Target, a DUF5082 domain-containing protein from Cytobacillus: MNVRVPLEVIEEGLTDEYVQIETSAQKAHSEKYDAESKYNRIIGDIHVAITTQDNRRRECVDTYYLGDSVWTRTLVIEELVRELTEAAGNVVEARKTYEIASAEREKFSIRMGWS

Starting antibody Fv, VH and VL: VH: QVQLVQSGAEVKKPGASVKVSCKASGYTYTRLYISWVRQAPGQGLEWMGVIVGKSTTRYAQKLQGRVTMTTDTSTSTAYMELRSLRSDDTAVYYCARIKDDAFDVWGQGTTVTVSS VL: DIQMTQSPSSLSASVGDRVTITCRASEDIDEYLSWYQQKPGKAPKLLIYAADTLETGVPSRFSGSGSGTDFTLTISSLQPEDFATYYCQQGDNPYTFGQGTKLEIK

Co-folded model of the target and the binder:
């Protein structure tokens, strides 16, 4: 994380508070992006598992290719749905954390008169 | 290159439980897809069950209620626990990777002996 | 469960012979059939998957054919290292092995 401290903040003696607020906001934003990206990837994996009939010919390092039988594809889809449920929960939590951090950043901006 | 390395031989009494481990090395996938197969002395191969990822399992009907399969993704290790052991559970137990509706990589086998 | 029946249960053959082993499924399994070789004290080794696709590193004298319920493993010219027990396995629902075919030296 890289935080540049404005001169106004230094002059007010608020450097430590500003750094903490910006660091938390940058971290929360990154974690929200990562959680959302993982969720979207799992959606894509489920779509591939449902729509692709000839997975045997794919050279894939991913864990999605067990085979093409209906039984095998159903097992893969079941596990992916479980993973999606967990990822959805992580998105909700990451969005909440980001909202809190953004609100703290906004409060500090208002206090400094930066609108 | 994927390798499956299993835990060592076990001797158990009837009614006990056994838990066999299967560690994958060279495995770059985020999910373990492992089947367990056993072979009694002088007999053929018998499929026991499968685990897909963290928690999706299917067990052979004969073993339903006595077997539990799990994974630990932090160590790339699969586990098979067989409970309420009987003498006819004496066998070599294999783990195998599932690919292409087949088993392309096998562990070395774990001998489990159940005797009074 | 899908029953897999191999024939013969055992056979004796000489180096250089053409050997054929069959496997019959109790119901249609499309092409979801694999063949394994097992030597005493060793884990099975995959030879063929998807009925006719040779696994990497397996000699070309091994071949598979069939679909539906009737499948064949063929060894075109038997070598000394081919004396082993052979198993078929269906992967359609769930996984079931044949009882095995022991191939012995004559």
């Amino acid at each position: 994380m890289n935080v540049r401290v404005p001169l106004e903040v230094i002059e007010e003696g608020l450097t430590d508070e500003y750094v903490q607020i910006e660091t938390s906001a940058q971290k929360a934003h990154s974690e929200k992006y990562d959680a959302e990206s993982k969720y979207n990837r799992i959606i894509g994996d489920i779509h591939v598992a449902i729509t692709t009939q000839d997975n045997r010919r794919r050279e894939c390092v991913d864990t999605y290719y067990l085979g093409d039988s209906v039984w095998t594809r159903t097992l893969v889809i079941e596990e992916l749905v479980r993973e999606l449920t967990e990822a959805a929960g992580n998105v909700v939590e990451a969005r909440k954390t980001y909202e809190i951090a953004s609100a703290e950043r906004e409060k500090f901006s208002i206090r400094m008169g930066w609108s | 290159q994927v390798q499956l390395v299993q835990s060592g031989a076990e001797v158990k009494k009837p009614g006990a439980s056994v838990k066999v481990s299967c560690k994958a090395s060279g495995y770059t996938y985020t999910r373990l897809y492992i089947s367990w197969v056993r072979q009694a002395p002088g007999q053929g191969l018998e499929w026991m069950g499968v685990i897909v990822g963290k928690s999706t399992t299917r067990y052979a009907q004969k073993l339903q209620g006595r077997v539990t399969m799990t994974t630990d993704t932090s160590t790339s290790t699969a586990y098979m626990e067989l409970r309420s052991l009987r003498s006819d559970d004496t066998a070599v137990y294999y783990c195998a990777r599932i690919k292409d509706d087949a088993f392309d990589v096998w562990g070395q086998g774990t001998t489990v002996t159940v005797s009074s | 469960d899908i029953q897999m029946t191999q024939s013969p249960s055992s056979l004796s053959a000489s180096v250089g012979d053409r050997v054929t082993i069959t496997c019959r499924a109790s119901e249609d399994i499309d092409e979801y059939l694999s063949w394994y070789q097992q030597k005493p004290g060793k884990a099975p080794k995959l030879l063929i998957y998807a009925a006719d696709t040779l696994e990497t590193g397996v000699p070309s004298r091994f071949s598979g054919s069939g679909s539906g319920t009737d499948f064949t493993l063929t060894i075109s010219s038997l070598q000394p290292e081919d004396f082993a027990t052979y198993y078929c396995q269906q992967g359609d629902n769930p996984y079931t092995f044949g009882q095995g075919t022991k191939l012995e030296i004559k």

The site spans a target loop, including D62 to S69, and the adjoining helix, which presents W71, L75 and the acidic E78, E79 and E83. Antibody residues are marked VH or VL and numbered sequentially along each chain; unmarked residues are the target's. All structures and outcomes here are computed, and none comes from an experiment. Each round is compared with the parent sequence, the best design so far.

## Round 1

VH R31 contacts T63 and salt-bridges E83, VL A50 has no steady contact, and VL P94 rests on W71. What follows from VH R31->Y, VL A50->H and VL P94->R?

Prediction: The set is harmless, and the parent sequence stays. The tyrosine hydrogen-bonds to E83, perhaps compensating for the salt bridge, and the new arginine still meets W71.

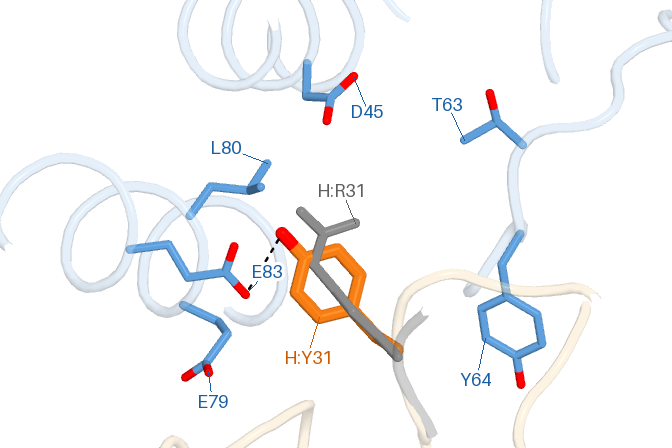
VH R31->Y near T63 and E83, with the old side chain gray, the new one orange and target residues blue. Dashes in these pictures mark polar contacts in a single prediction; the text counts only contacts that most of the models share.

## Round 2

VH T28 has no steady contact, VH R31 holds T63 and E83, and VH V50 grazes W71 and L75. How do VH T28->S, R31->P and V50->A fare?

Prediction: Binding is computed to be weaker. None of the new residues engages the target steadily. Proline, unlike tyrosine, has no hydrogen to donate to E83, which may contribute.

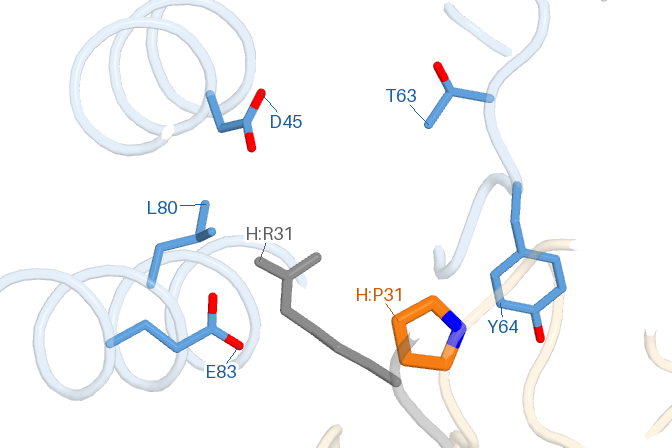
VH R31->P, shown with D45, T63 and E83.

## Round 3

VH V52 lies against L66, L75 and E79. VL D92 skims S69 and W71, and VL N93 touches W71. What about VH V52->H with VL D92->L and N93->I?

Prediction: Predicted affinity is lower. The histidine meets T72 and L75, the leucine W71 and the isoleucine L75. VH W47 and VH R58 lose W71, so the new packing may come at the expense of the old.

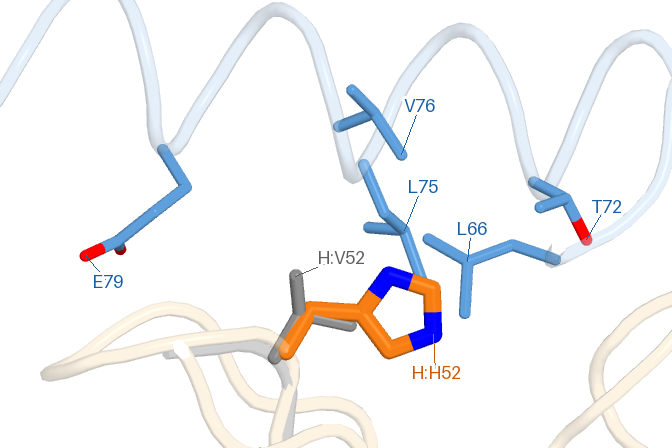
VH V52->H among L66, T72, L75 and E79.

## Round 4

VH T30 has no steady contact, and VH Y33 touches T63, Y64 and L66. VH D101 hydrogen-bonds to L66, D68, S69 and T72. What do VH T30->I, Y33->F and D101->G do?

Prediction: Computed binding is about the same, so the parent sequence remains. The phenylalanine moves to T72 and V76, while the glycine only brushes G67. The contacts do not explain why losing those hydrogen bonds costs so little.

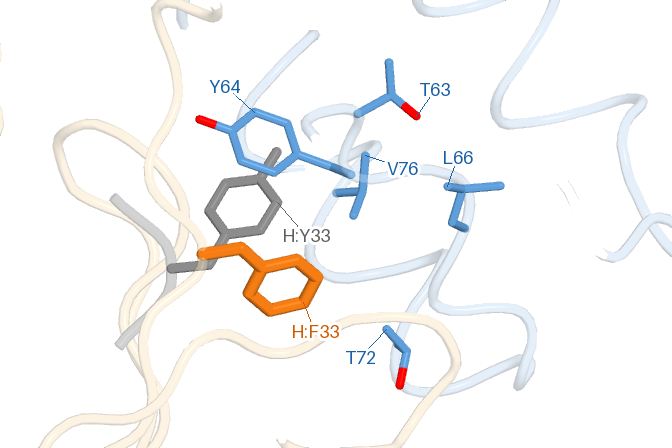
VH Y33->F with T63, Y64, L66, T72 and V76.

## Round 5

VH Y27 has no steady contact, VH V50 grazes W71 and L75, and VH S55 hydrogen-bonds to R82. What is the effect of VH Y27->E, V50->I and S55->G?

Prediction: The mutations are computed to be neutral and are not kept. The isoleucine packs against L75 and the glycine backbone bonds to E79, possibly offsetting the lost bond to R82.

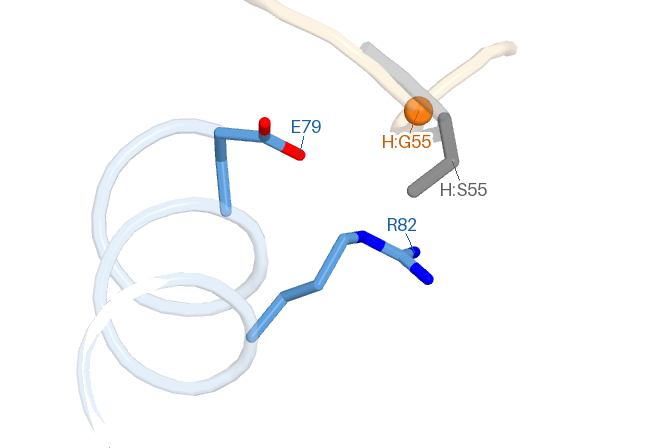
VH S55->G beside E79 and R82.

## Round 6

VH R58 lies on W71 and L75 and pairs with E78. VH D100 shares a backbone hydrogen bond with L66. What happens with VH R58->L and D100->P?

Prediction: The pair is computed to be unfavorable. The leucine retains only W71, and the proline meets N55 and R56. Proline lacks a backbone NH, and VH V52 and VH I98 also leave L66, suggesting a looser grip on the loop.

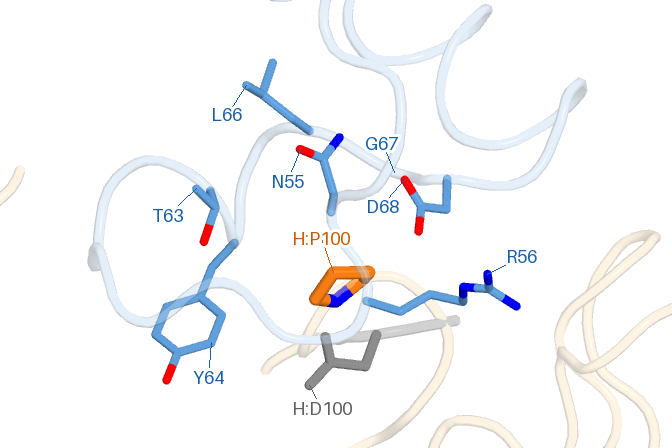
VH D100->P near N55, R56 and L66.

## Round 7

VH V52 touches L66, L75 and E79, while VL Y32 covers D68 and S69. How does the design respond to VH V52->L and VL Y32->D?

Prediction: Predicted affinity hardly moves, and the parent sequence stands. The leucine keeps L75 and the aspartate grazes S69. VH R58 loses its salt bridge to E78 as VH K54 gains one to E86, perhaps an even trade.

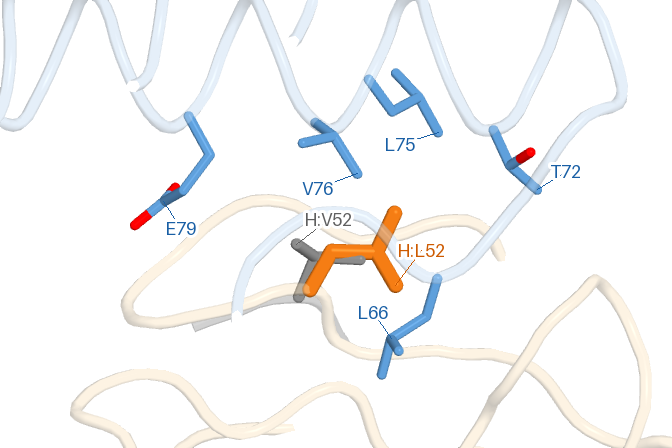
VH V52->L with L66, L75 and E79.

## Round 8

VH G53 sits just within reach of E79, and VL N93 rests on W71. What comes of VH G53->Y and VL N93->M?

Prediction: Predicted binding is much weaker. The tyrosine meets E79 and E83, and the methionine W71 and L75. However, VH W47, VH R58 and VL P94 all lose W71, so the added bulk may disturb the fit.

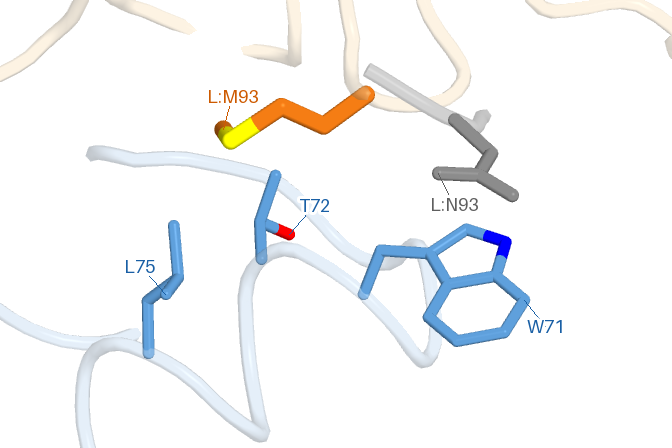
VL N93->M near W71, T72 and L75.

## Round 9

VH T56 packs against E78 and E79, bonding to E79 through both backbone and side chain. VH I98 touches L66. What do VH T56->Y and I98->V bring?

Prediction: They are predicted to be very harmful. The complex cannot be modelled reliably, so contacts offer no explanation. One possibility is that tyrosine is too large for threonine's place against the helix.

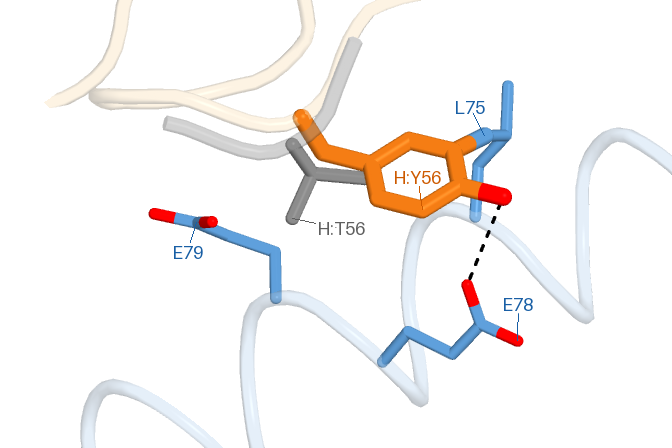
VH T56->Y with L75, E78 and E79.

## Round 10

VH V52 touches L66, L75 and E79, and VH T56 hydrogen-bonds to E79. What if they undergo VH V52->Y and T56->K?

Prediction: Computed affinity falls. The tyrosine adds V76 and the lysine salt-bridges E78, but this position's hydrogen bonds to E79 disappear. Those bonds may matter more than a complementary charge.

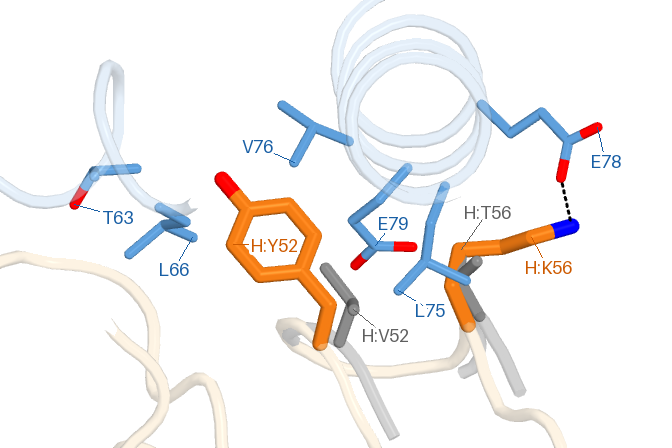
VH T56->K and V52->Y near L66, L75, E78 and E79.

## Round 11

VH T30 has no steady contact, VL D92 skims S69 and W71, and VL N93 touches W71. How do VH T30->P, VL D92->N and VL N93->L compare?

Prediction: This combination is computed to be unfavorable. Both new VL residues meet W71, and the leucine also reaches L75. As in rounds 3 and 8, a hydrophobic residue at VL 93 coincides with VH W47 and VH R58 leaving W71, which suggests crowding.

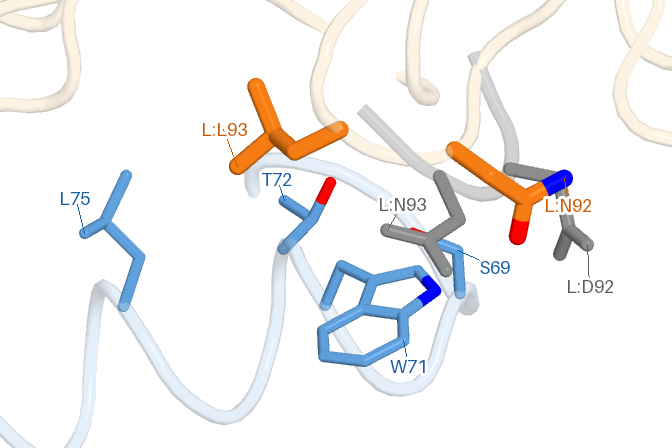
VL N93->L and D92->N beside S69, W71 and L75.

## Round 12

VH Y33 bonds to the T63 backbone and packs against T63, Y64 and L66. VL Y32 covers D68 and S69. What results from VH Y33->L and VL Y32->F?

Prediction: Predicted binding is stronger, and this becomes the parent sequence. The leucine keeps Y64 and L66, and the phenylalanine keeps D68 and S69. Nonpolar packing seems sufficient without either hydroxyl, although the contacts do not explain the gain or say which mutation supplies it.

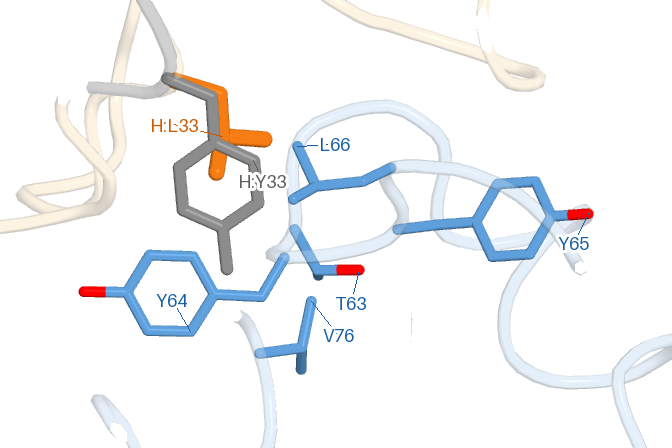
VH Y33->L with T63, Y64 and L66.

## Round 13

VH Y29 touches D62, VH G53 grazes E79, and VH R58 contacts W71, L75 and E78. Where do VH Y29->W, G53->K and R58->K lead?

Prediction: Affinity is predicted to be lower. The antibody shifts, and the tryptophan finds no steady partner. VH K53 pairs with E83, but VH R31 loses that salt bridge and VH K58 forms none with E78. As in round 8, a large side chain at VH 53 may fit poorly.

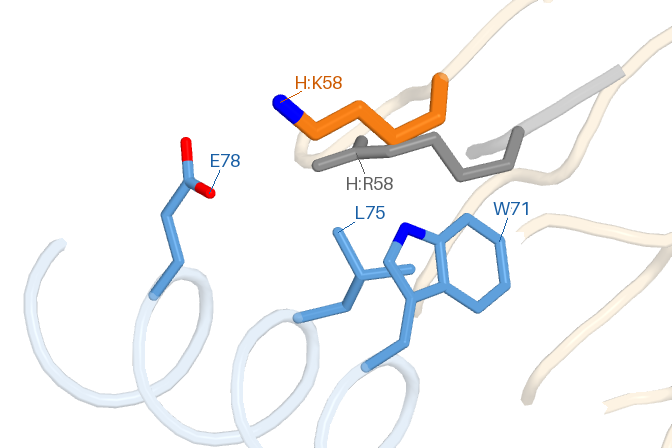
VH R58->K near W71, L75 and E78.

## Round 14

VH V50 grazes W71 and L75, VH T56 bonds to E79, and VH D101 bonds to L66, D68, S69 and T72. What follows from VH V50->S, T56->H and D101->T?

Prediction: Computed binding is far weaker, and no dependable arrangement of the complex emerges. The cause is uncertain, but this is another loss involving a larger residue at VH 56.

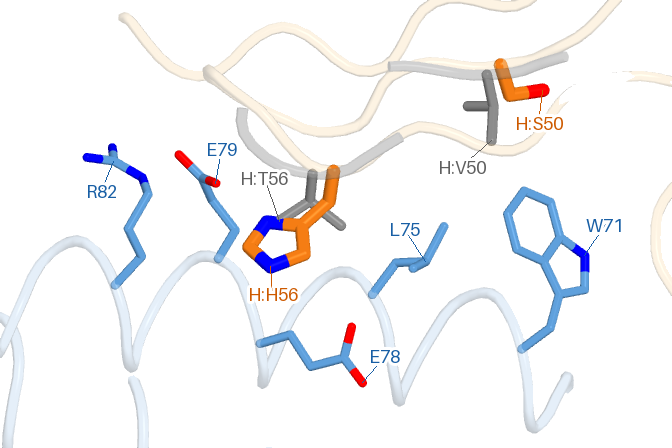
VH T56->H and V50->S with W71, L75, E78 and E79.

## Round 15

VH I98 touches L66, VL E31 has no steady contact, and VL P94 rests on W71. What is the effect of VH I98->P, VL E31->H and VL P94->K?

Prediction: The set is predicted to be helpful and becomes the parent sequence. The proline keeps L66, the lysine keeps W71, and the histidine has no steady partner. VH T30 gains a bond to D62 and VH V52 regains L66. Proline may stiffen CDR-H3, and less negative charge may suit this acidic site, but neither effect is isolated.

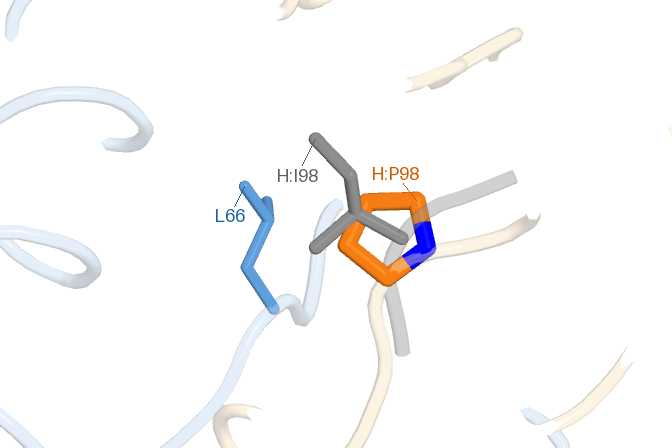
VH I98->P beside L66.

## Round 16

VH Y27 now touches V61, VH L33 lies on Y64 and L66, and VL Y95 meets W71. What about VH Y27->Q, VH L33->F and VL Y95->F?

Prediction: Predicted binding is essentially unchanged, so the parent sequence stays. The glutamine loses V61, VH F33 moves to Y65, T72 and V76, and VL F95 keeps W71. The alternative packing apparently serves about as well.

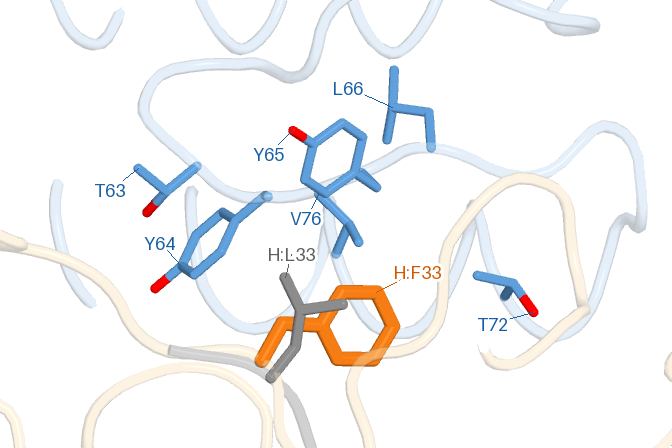
VH L33->F with Y64, Y65, L66, T72 and V76.

## Round 17

VH Y27 touches V61, VH R31 salt-bridges D45 and E83, and VH D101 bonds to L66, D68, S69 and T72. How do VH Y27->F, R31->F and D101->F fare?

Prediction: They are computed to be strongly unfavorable. The antibody shifts: VH F27 loses contact, VH F31 meets E79, L80 and E83, and VH F101 meets D68. Since tyrosine at VH 31 and glycine at VH 101 were tolerated, bulk without hydrogen-bonding ability probably suits these polar spots poorly.

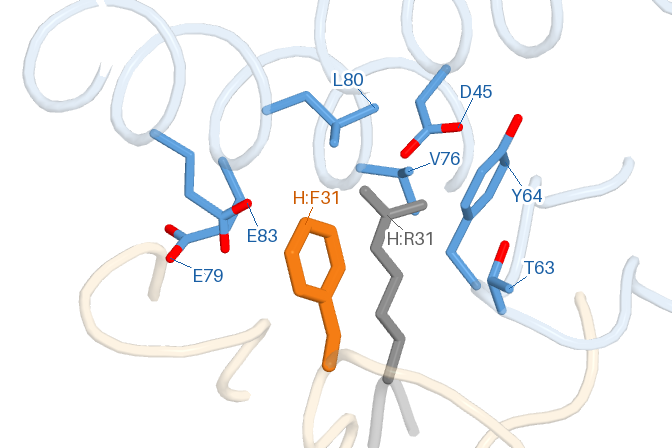
VH R31->F near D45, E79, L80 and E83.

## What the predictions favor

The best design comes from round 15 and carries VH Y33->L and I98->P with VL E31->H, Y32->F and P94->K. Its predicted binding is stronger than the starting design's, and its interface is modelled with moderate confidence.

Final sequence: VH: QVQLVQSGAEVKKPGASVKVSCKASGYTYTRLLISWVRQAPGQGLEWMGVIVGKSTTRYAQKLQGRVTMTTDTSTSTAYMELRSLRSDDTAVYYCARPKDDAFDVWGQGTTVTVSS VL: DIQMTQSPSSLSASVGDRVTITCRASEDIDHFLSWYQQKPGKAPKLLIYAADTLETGVPSRFSGSGSGTDFTLTISSLQPEDFATYYCQQGDNKYTFGQGTKLEIK

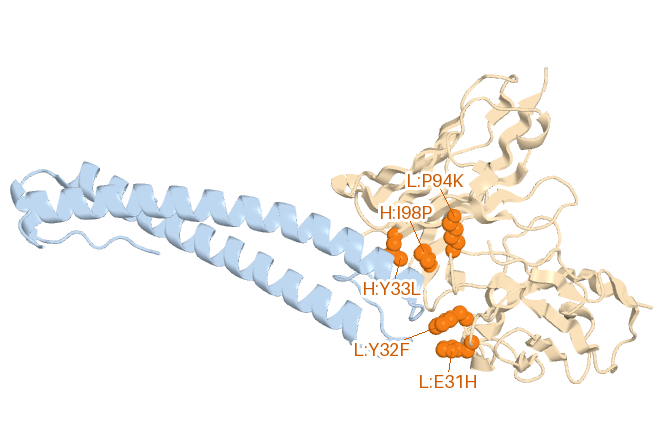
The final complex, with the target pale blue, the antibody pale orange and side chains that differ from the start as orange spheres.

Because mutations come in groups, preferences at single positions are inferences. On the target's loop, the predictions favor nonpolar packing from VH L33 and VH P98 around L66 and from VL F32 over D68 and S69. Backbone bonds from VH D100 and VH D101 also hold L66. VH 101 suits aspartate, with glycine tolerated.

On the helix, they favor a small hydrogen-bonding threonine at VH 56 for E79, a modest aliphatic residue at VH 52, and arginine at VH 58 across W71, L75 and E78. VH 31 needs a donor for E83, with arginine also reaching D45. W71 is best left surrounded by VH W47, VH R58, VL K94 and an aromatic ring at VL 95.

The predictions disfavor designs with large side chains at VH 53 or VH 56, aromatic rings at VH 52, hydrophobic replacements at VL 93, or proline at VH 31 or VH 100. Extra contacts tend not to pay when they displace existing ones around W71 and E79.